The target is a cupin domain protein from Eubacteriales, and the binder is a nanobody (VHH); residues are numbered sequentially along each chain.

Target sequence: MYYVATLENSPWVKTPPPNERILRCLISPELDPTNHDIACGMTELQPGCTSDFRAHDEGEMFICIAGKGHVRVGDDMVEMHPISVVYVPKNTLHQIYSDMDDTFTLLWVLTPPFGGDRMVLEMAKQKDQ

Starting nanobody: QVQLVESGGGLVQAGGSLRLSCAASGFSFPIANMAWYRQAPGKEREWVAAIITVNGKTKYADSVKGRFTISRDNAKNTVYLQMNSLKPEDTAVYYCYVDSVETYWGQGTQVTVSA

Predicted starting complex, target first:
């Protein structure tokens, strides 16, 4: 058995200011009960937008698939363009941000799951109510 | 220990101006953004303005665009909210907000705009 995610079948949410962005959950144990290992999602940032600056106990891989931006890792600024990939170990402070004149679209992969994937799915359920 | 100290609130007539300040200290990690929220009696707290530290971008709620200006003094870790053309609807407790690993809130400063 396997699971296929598409933009059409994947829950999404737009987060509120000041860290407004589109978050989409593609792969999660919440969407495919046979998956116990990994989560994957997508983030789209408009020009000059950012995530919050956080650490979590999941390792996270960011893959730029469109546009241009940066992943801040601690005090380091990692430039991203298609295809750039960065792995951020667990408990490492990070923030993603688009450049002032560009959109920035990333995939993110979390291991273990049940962090950002669950948050997006919960927010998406509340949006539909 | 983290401290957020707001000041500059008060009573002002409609059409007047106030400047709020929030001095941030005691942070062990970089600040990602600073913002102002407000809460009127009987209403939920609402976002007003933000400044993003990595790129300096400022953002405003539609209700305050063109009247309020957020700015930051990098050397002092202090954020300001210049509020012009004040309306009675701007009456609220204004809260300083800082995002740095966690979310931090100030104690709030009262702004009252009389007709």
């Amino acid at each position: 058995m396997y699971y296929v995610a598409t933009l059409e079948n994947s829950p999404w949410v737009k987060t509120p200011p000041p860290n407004e962005r589109i978050l989409r959950c593609l792969i999660s144990p919440e969407l495919d009960p046979t998956n116990h290992d990994i989560a994957c999602g997508m983030t789209e940032l408009q020009p000059g937008c950012t995530s919050d600056f956080r650490a979590h106990d999941e390792g996270e891989m960011f893959i730029c698939i469109a546009g241009k931006g940066h992943v801040r890792v601690g005090d380091d600024m990692v430039e991203m363009h298609p295809i750039s990939v960065v792995y951020v170990p667990k408990n490492t402070l990070h923030q993603i941000y688009s450049d002032m004149d560009d959109t920035f679209t990333l995939l993110w992969v979390l291991t273990p799951p049940f962090g950002g994937d669950r948050m997006v799915l919960e927010m998406a359920k509340q949006k539909d109510q | 220990q983290v401290q957020l100290v707001e000041s500059g609130g008060g009573l002002v007539q409609a059409g007047g101006s106030l400047r709020l300040s929030c001095a941030a200290s005691g942070f062990s990690f970089p600040i990602a953004n600073m913002a102002w929220y407000r809460q009127a009696p009987g209403k939920e707290r609402e976002w007003v303005a933000a400044i993003i530290t990595v790129n300096g971008k400022t953002k405003y709620a539609d209700s305050v665009k063109g009247r309020f200006t957020i700015s930051r003094d990098n050397a002092k870790n202090t954020v300001y909210l210049q509020m012009n053309s004040l309306k009675p609807e701007d009456t609220a407790v204004y809260y300083c907000y800082v995002d740095s690993v966690e979310t931090y809130w100030g104690q709030g400063t009262q702004v009252t705009v009389s007709a």

All structures and outcomes described here are a model's predictions; none was measured in an experiment.

The first variant carried Lys59Leu, in CDR2, and was computed to be unfavorable. In the starting design, the Lys59 side chain hydrogen-bonded to the backbone of target Pro18 and formed a salt bridge with target Glu20. Leucine can do neither, and the model could not place the variant reliably. Loss of the charge pairing probably contributed. The starting design remained the current lead.

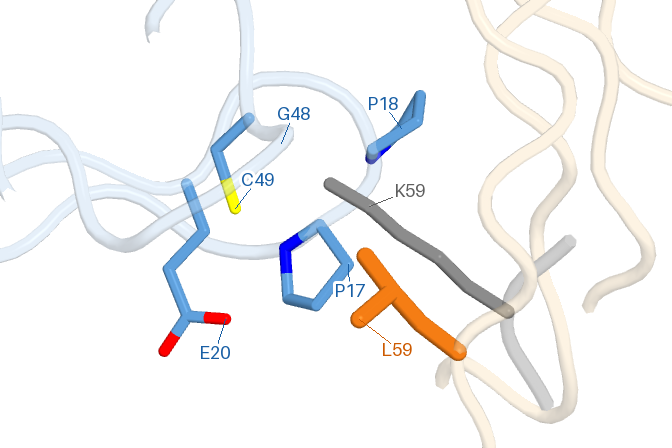
Lys59Leu, with the old side chain in gray, the new one in orange, and target residues Pro17, Pro18, Glu20, Gly48 and Cys49 in blue. Each close-up shows one of several predicted models, with close polar atoms joined by dashes; a bond that most other predictions lack is treated as absent in the text.

Next came Asn33Met + Ile52Val, in CDR1 and CDR2. Predicted binding was weaker than for the current lead, which stayed unchanged. Asn33 had made only slight contact with target Pro18 and Asn19, and Ile52 with Pro18 and Thr50. No dependable placement emerged for the pair. Such light contacts do not explain the loss, and the two substitutions cannot be separated.

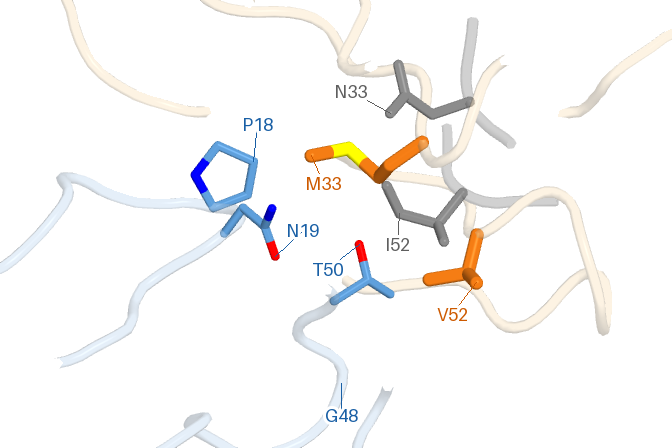
Asn33Met + Ile52Val, with target residues Pro18, Asn19, Gly48 and Thr50.

Val54Phe, in CDR2, produced a variant less likely to bind, by the model. Val54 had packed against target Tyr97, a contact between a compact aliphatic side chain and an aromatic one. Phenylalanine keeps the hydrophobic character but is much larger, so bulk may be the problem here. The prediction gave no trustworthy arrangement for the new side chain, and the starting design was kept.

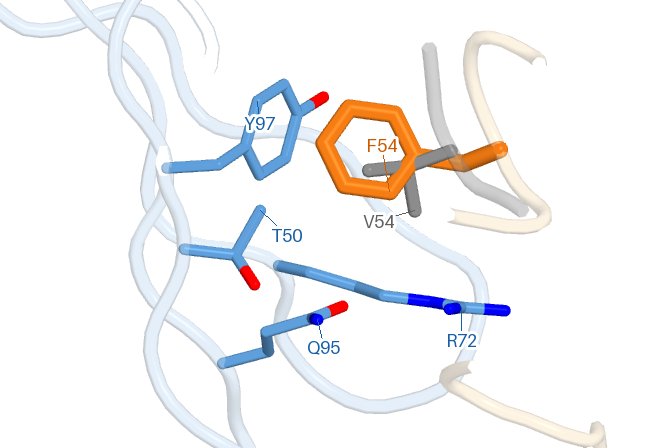
Val54Phe, with the variant laid onto the earlier design's pose near target residues Thr50, Arg72, Gln95 and Tyr97.

In CDR1, Phe29Thr was also computed to be unfavorable, leaving the current lead in place. Phe29 had packed against target Leu93, one hydrophobic side chain against another. Threonine is smaller and more polar, so it likely offers Leu93 a poorer partner. The model did not settle on a binding arrangement it could support.

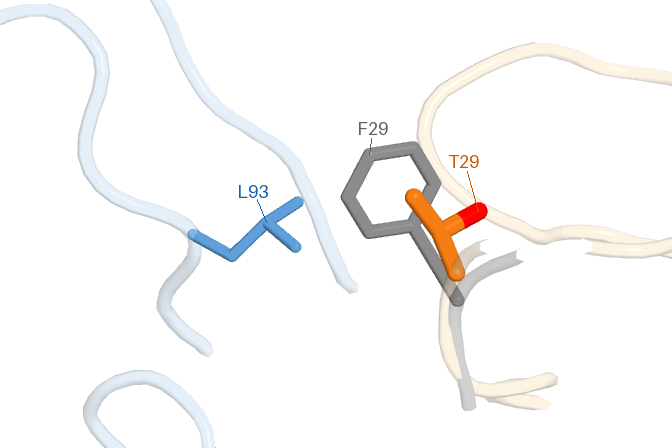
Phe29Thr, with target residue Leu93.

The following variant tested Asn55Pro, in CDR2; its predicted binding was weaker. The Asn55 side chain had hydrogen-bonded to the backbone of target Gly48 while also packing against target Met100. Proline's side chain cannot form that hydrogen bond, a plausible reason for the decline. The computed complex was too uncertain to show what replaced these contacts, and Asn55 was retained.

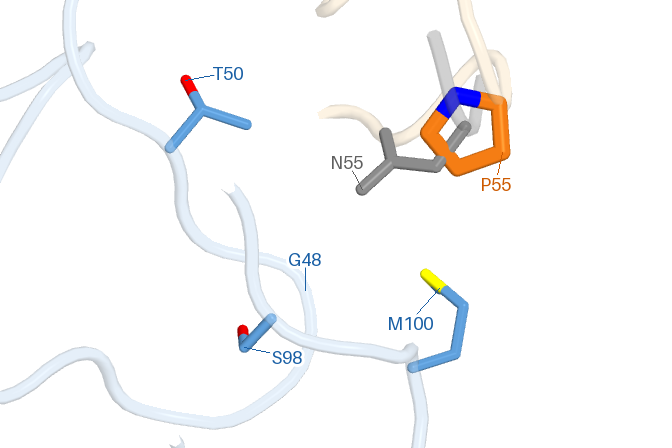
Asn55Pro, with the variant laid onto the earlier design's pose near target residues Gly48, Thr50, Ser98 and Met100.

Pro30Arg + Val54Phe then paired a CDR1 substitution with one in CDR2. By the model, this variant was less likely to bind than the current lead, which still had Pro30 and Val54. Pro30 had packed against target Phe53, and Val54 against target Tyr97. Since Val54Phe was already unfavorable alone, it may account for the result; the effect of Pro30Arg remains unresolved. Again, the placement was unreliable.

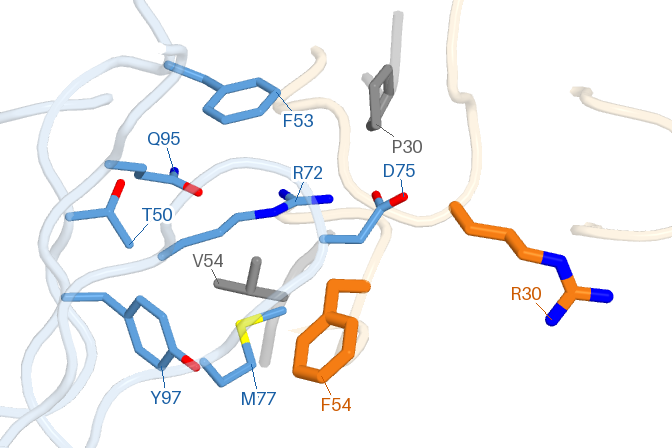
Pro30Arg + Val54Phe, with the variant laid onto the earlier design's pose near target residues Thr50, Phe53, Arg72, Asp75, Met77, Gln95 and Tyr97.

Glu102Tyr, in CDR3, was computed to be unfavorable. Glu102 had only grazed target Arg54, without a recorded salt bridge. Tyrosine removed a negative charge near that positively charged residue, which may have hurt, although the original contact was too slight to make a firm case. With no well-supported pose for the variant, the starting design continued as the current lead.

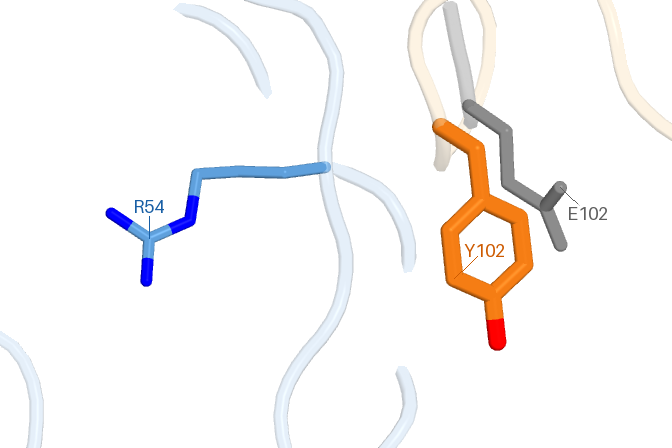
Glu102Tyr, with target residue Arg54.

A neighboring CDR3 substitution, Thr103Leu, likewise gave weaker predicted binding. Thr103 had hydrogen-bonded to target Arg54. Leucine has a nonpolar side chain that cannot maintain this interaction, so the loss of polarity offers a reasonable explanation. The model left the variant's position in doubt, and threonine stayed in the current lead.

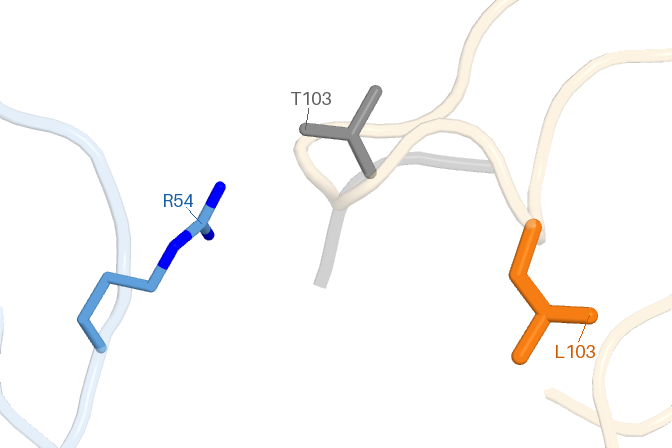
Thr103Leu, with the variant laid onto the earlier design's pose near target residue Arg54.

Position 29 was revisited with Phe29Leu, a variant that was less likely to bind, by the model. Leucine is hydrophobic, as phenylalanine is, but lacks its aromatic ring. Considered alongside Phe29Thr, the result suggests that hydrophobicity alone does not replace Phe29 against target Leu93. The predicted arrangement was not dependable, and Phe29 was kept.

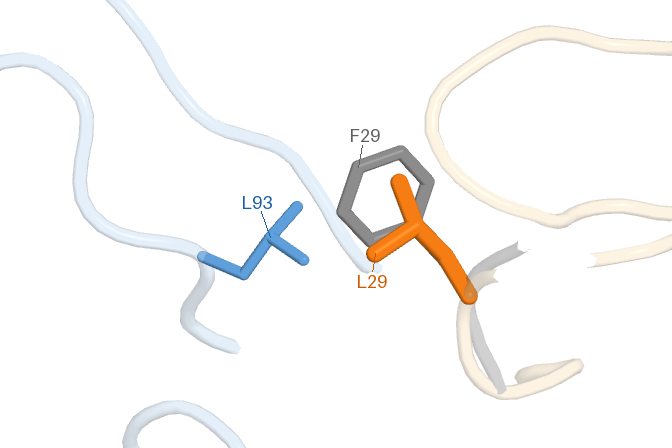
Phe29Leu, with target residue Leu93.

Pro30Ile, in CDR1, was computed to be unfavorable as a single substitution. Pro30 had packed against target Phe53, and isoleucine would still present a nonpolar surface. Its greater bulk may suit this spot less well, but the lack of a reliable pose leaves the cause open. The starting design remained the current lead.

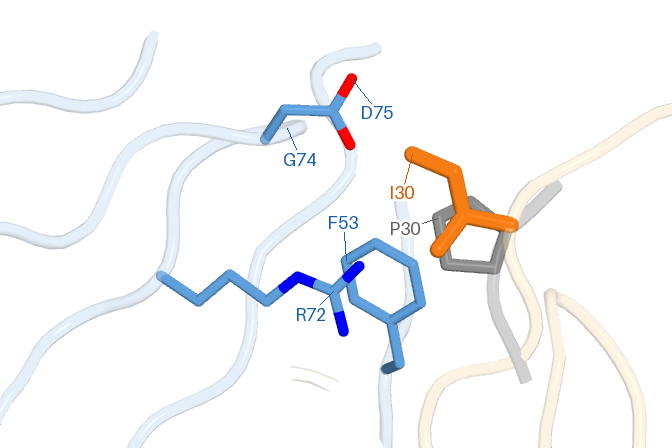
Pro30Ile, with target residues Phe53, Arg72, Gly74 and Asp75.

For Ser100Val, in CDR3, predicted binding was about the same as that of the current lead, so serine was retained. Ser100 had lightly touched target Phe53 and Arg54; Val100 touched only Phe53, just as lightly. Elsewhere, Ile31 gained packing on Phe53, while Asn33 packed on Pro18 and hydrogen-bonded to Thr50. Against these gains, Phe29 lost Leu93, Pro30 lost Phe53, and Lys57 lost its hydrogen bond to the backbone of Pro47. The exchange of contacts may explain the near-neutral result.

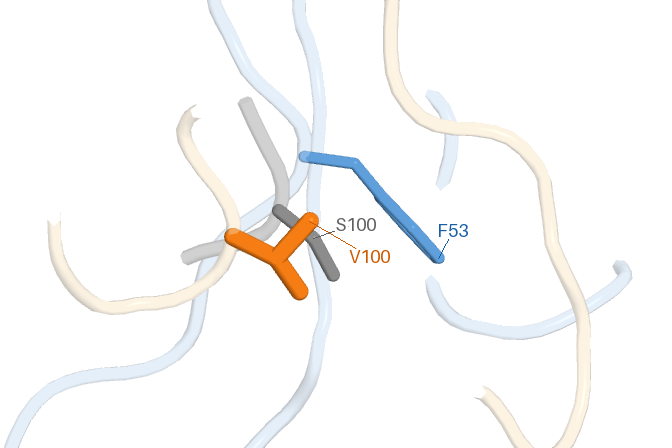
Ser100Val, with the old binder laid onto the new pose near target residue Phe53.

Thr103Asp, in CDR3, gave stronger predicted binding and became the current lead. The hydrogen bond from Thr103 to target Arg54 gave way to a salt bridge from Asp103. A negative charge facing a positive one is a likely source of the gain. It came despite the loss of the backbone-to-backbone hydrogen bond between binder Val101 and target Phe53.

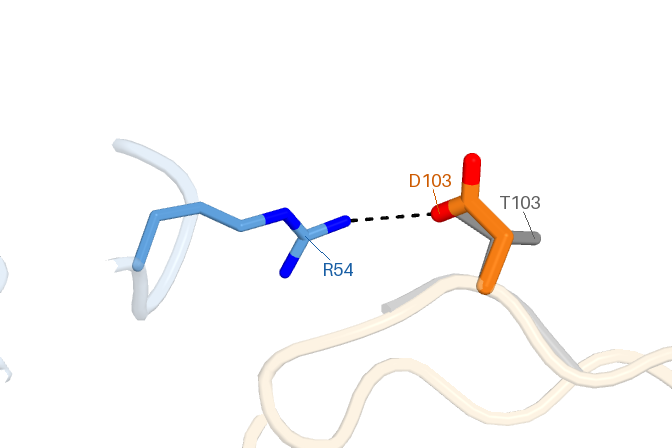
Thr103Asp, with target residue Arg54.

With Asp103 in place, Val101Ala was computed to be highly favorable, a large improvement that made it the new current lead. Val101 had packed on target Leu93 and hydrogen-bonded through its backbone to Arg54. Ala101 kept the Leu93 contact but instead formed a backbone-to-backbone hydrogen bond with Phe53. Nearby, binder Asp99 gained a hydrogen bond to the Phe53 backbone and packed on target Asp52, while an unfavorable like-charge approach to Asp52 disappeared. The smaller side chain may have helped CDR3 settle into these contacts.

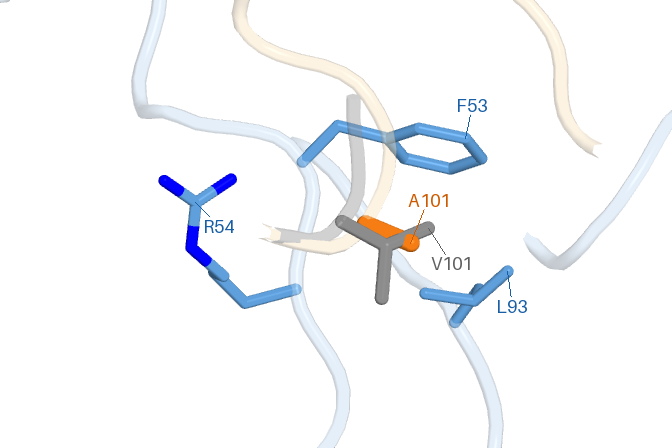
Val101Ala, with target residues Phe53, Arg54 and Leu93.

Ala101Gly + Glu102Asp, both in CDR3, made a variant more likely to bind, by the model, and it was carried forward as the current lead. Gly101 retained the backbone-to-backbone hydrogen bond with target Phe53 but lost Ala101's packing on Leu93. Asp102 preserved the negative charge of Glu102 and its slight contacts with Phe53 and Arg54. Elsewhere, Lys59 gained packing on Pro18, while Asp99 lost packing on Asp52. These modest changes do not clearly explain the improvement, nor do they show which substitution was responsible.

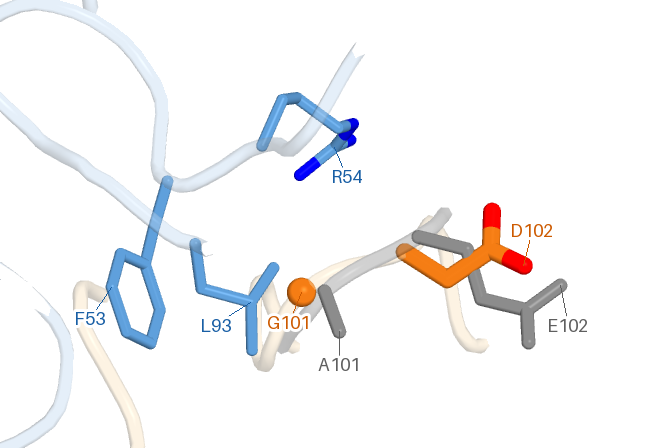
Ala101Gly + Glu102Asp, with target residues Phe53, Arg54 and Leu93.

Asn55Leu + Asp103Asn, spanning CDR2 and CDR3, was computed to be strongly unfavorable, and the current lead was left unchanged. Leu55 packed on target Gly48 and Tyr97 but lost Asn55's hydrogen bond to the Gly48 backbone and its packing on Met100. Asn103 replaced the salt bridge to Arg54 with a hydrogen bond. The binder also shifted: Ile31 reached Arg72 and Asp75, and Ile52 reached Tyr97, while Phe29 lost Leu93 and both Pro30 and Ala32 lost Phe53. Losing polar and charged interactions probably contributed, but their separate costs remain unknown.

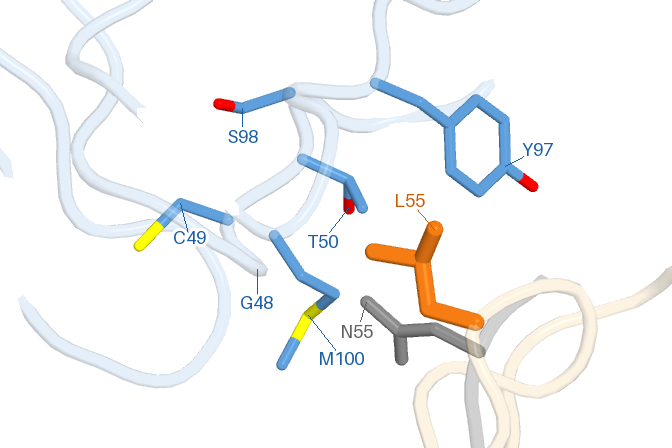
Asn55Leu, with target residues Gly48, Cys49, Thr50, Tyr97, Ser98 and Met100.

The best design overall was therefore the variant carrying Thr103Asp, Val101Gly and Glu102Asp relative to the start, with much stronger predicted binding.

Best nanobody: QVQLVESGGGLVQAGGSLRLSCAASGFSFPIANMAWYRQAPGKEREWVAAIITVNGKTKYADSVKGRFTISRDNAKNTVYLQMNSLKPEDTAVYYCYVDSGDDYWGQGTQVTVSA

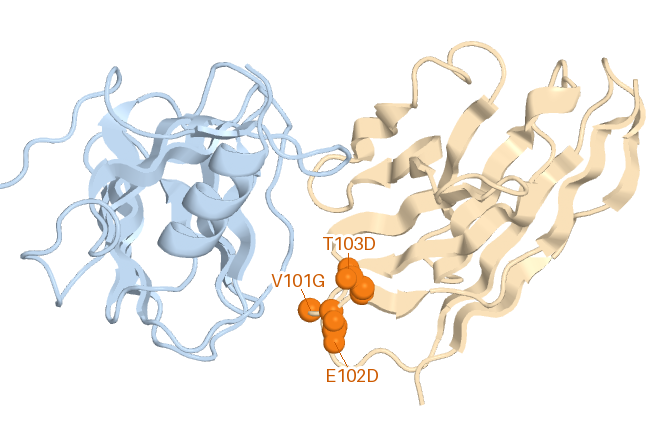
The whole complex, with the target in pale blue, the binder in pale orange, and the side chains that differ from the start shown as orange spheres.

For this target, the predictions favor a CDR3 that combines negative charge with a small residue at position 101. Asp99 and Asp103 both form salt bridges with target Arg54. At position 103, aspartate outperformed threonine, while leucine was unfavorable; asparagine was tested only alongside Asn55Leu. At position 101, alanine greatly improved on valine. Glycine was also compatible with a better design, though its own contribution cannot be separated from that of Glu102Asp. Tyrosine at position 102 was unfavorable.

In CDR2, the predictions favor keeping Lys59, which pairs with target Glu20, and Asn55, whose side chain hydrogen-bonds to the Gly48 backbone. Nonpolar replacements are best avoided at both positions, with the caution that Asn55Leu was never tested alone. Compact Val54 is preferred to phenylalanine beside target Tyr97.

In CDR1, the predictions support aromatic Phe29 against target Leu93 and Pro30 against target Phe53. Neither threonine nor leucine replaced Phe29 successfully, and isoleucine was unfavorable at position 30. Trp47, Ala50 and Lys57 also contribute to the modelled interface, through target Pro17 and Pro18, Pro18, and Pro47 and Gly48 respectively, but no substitutions tested what those positions require.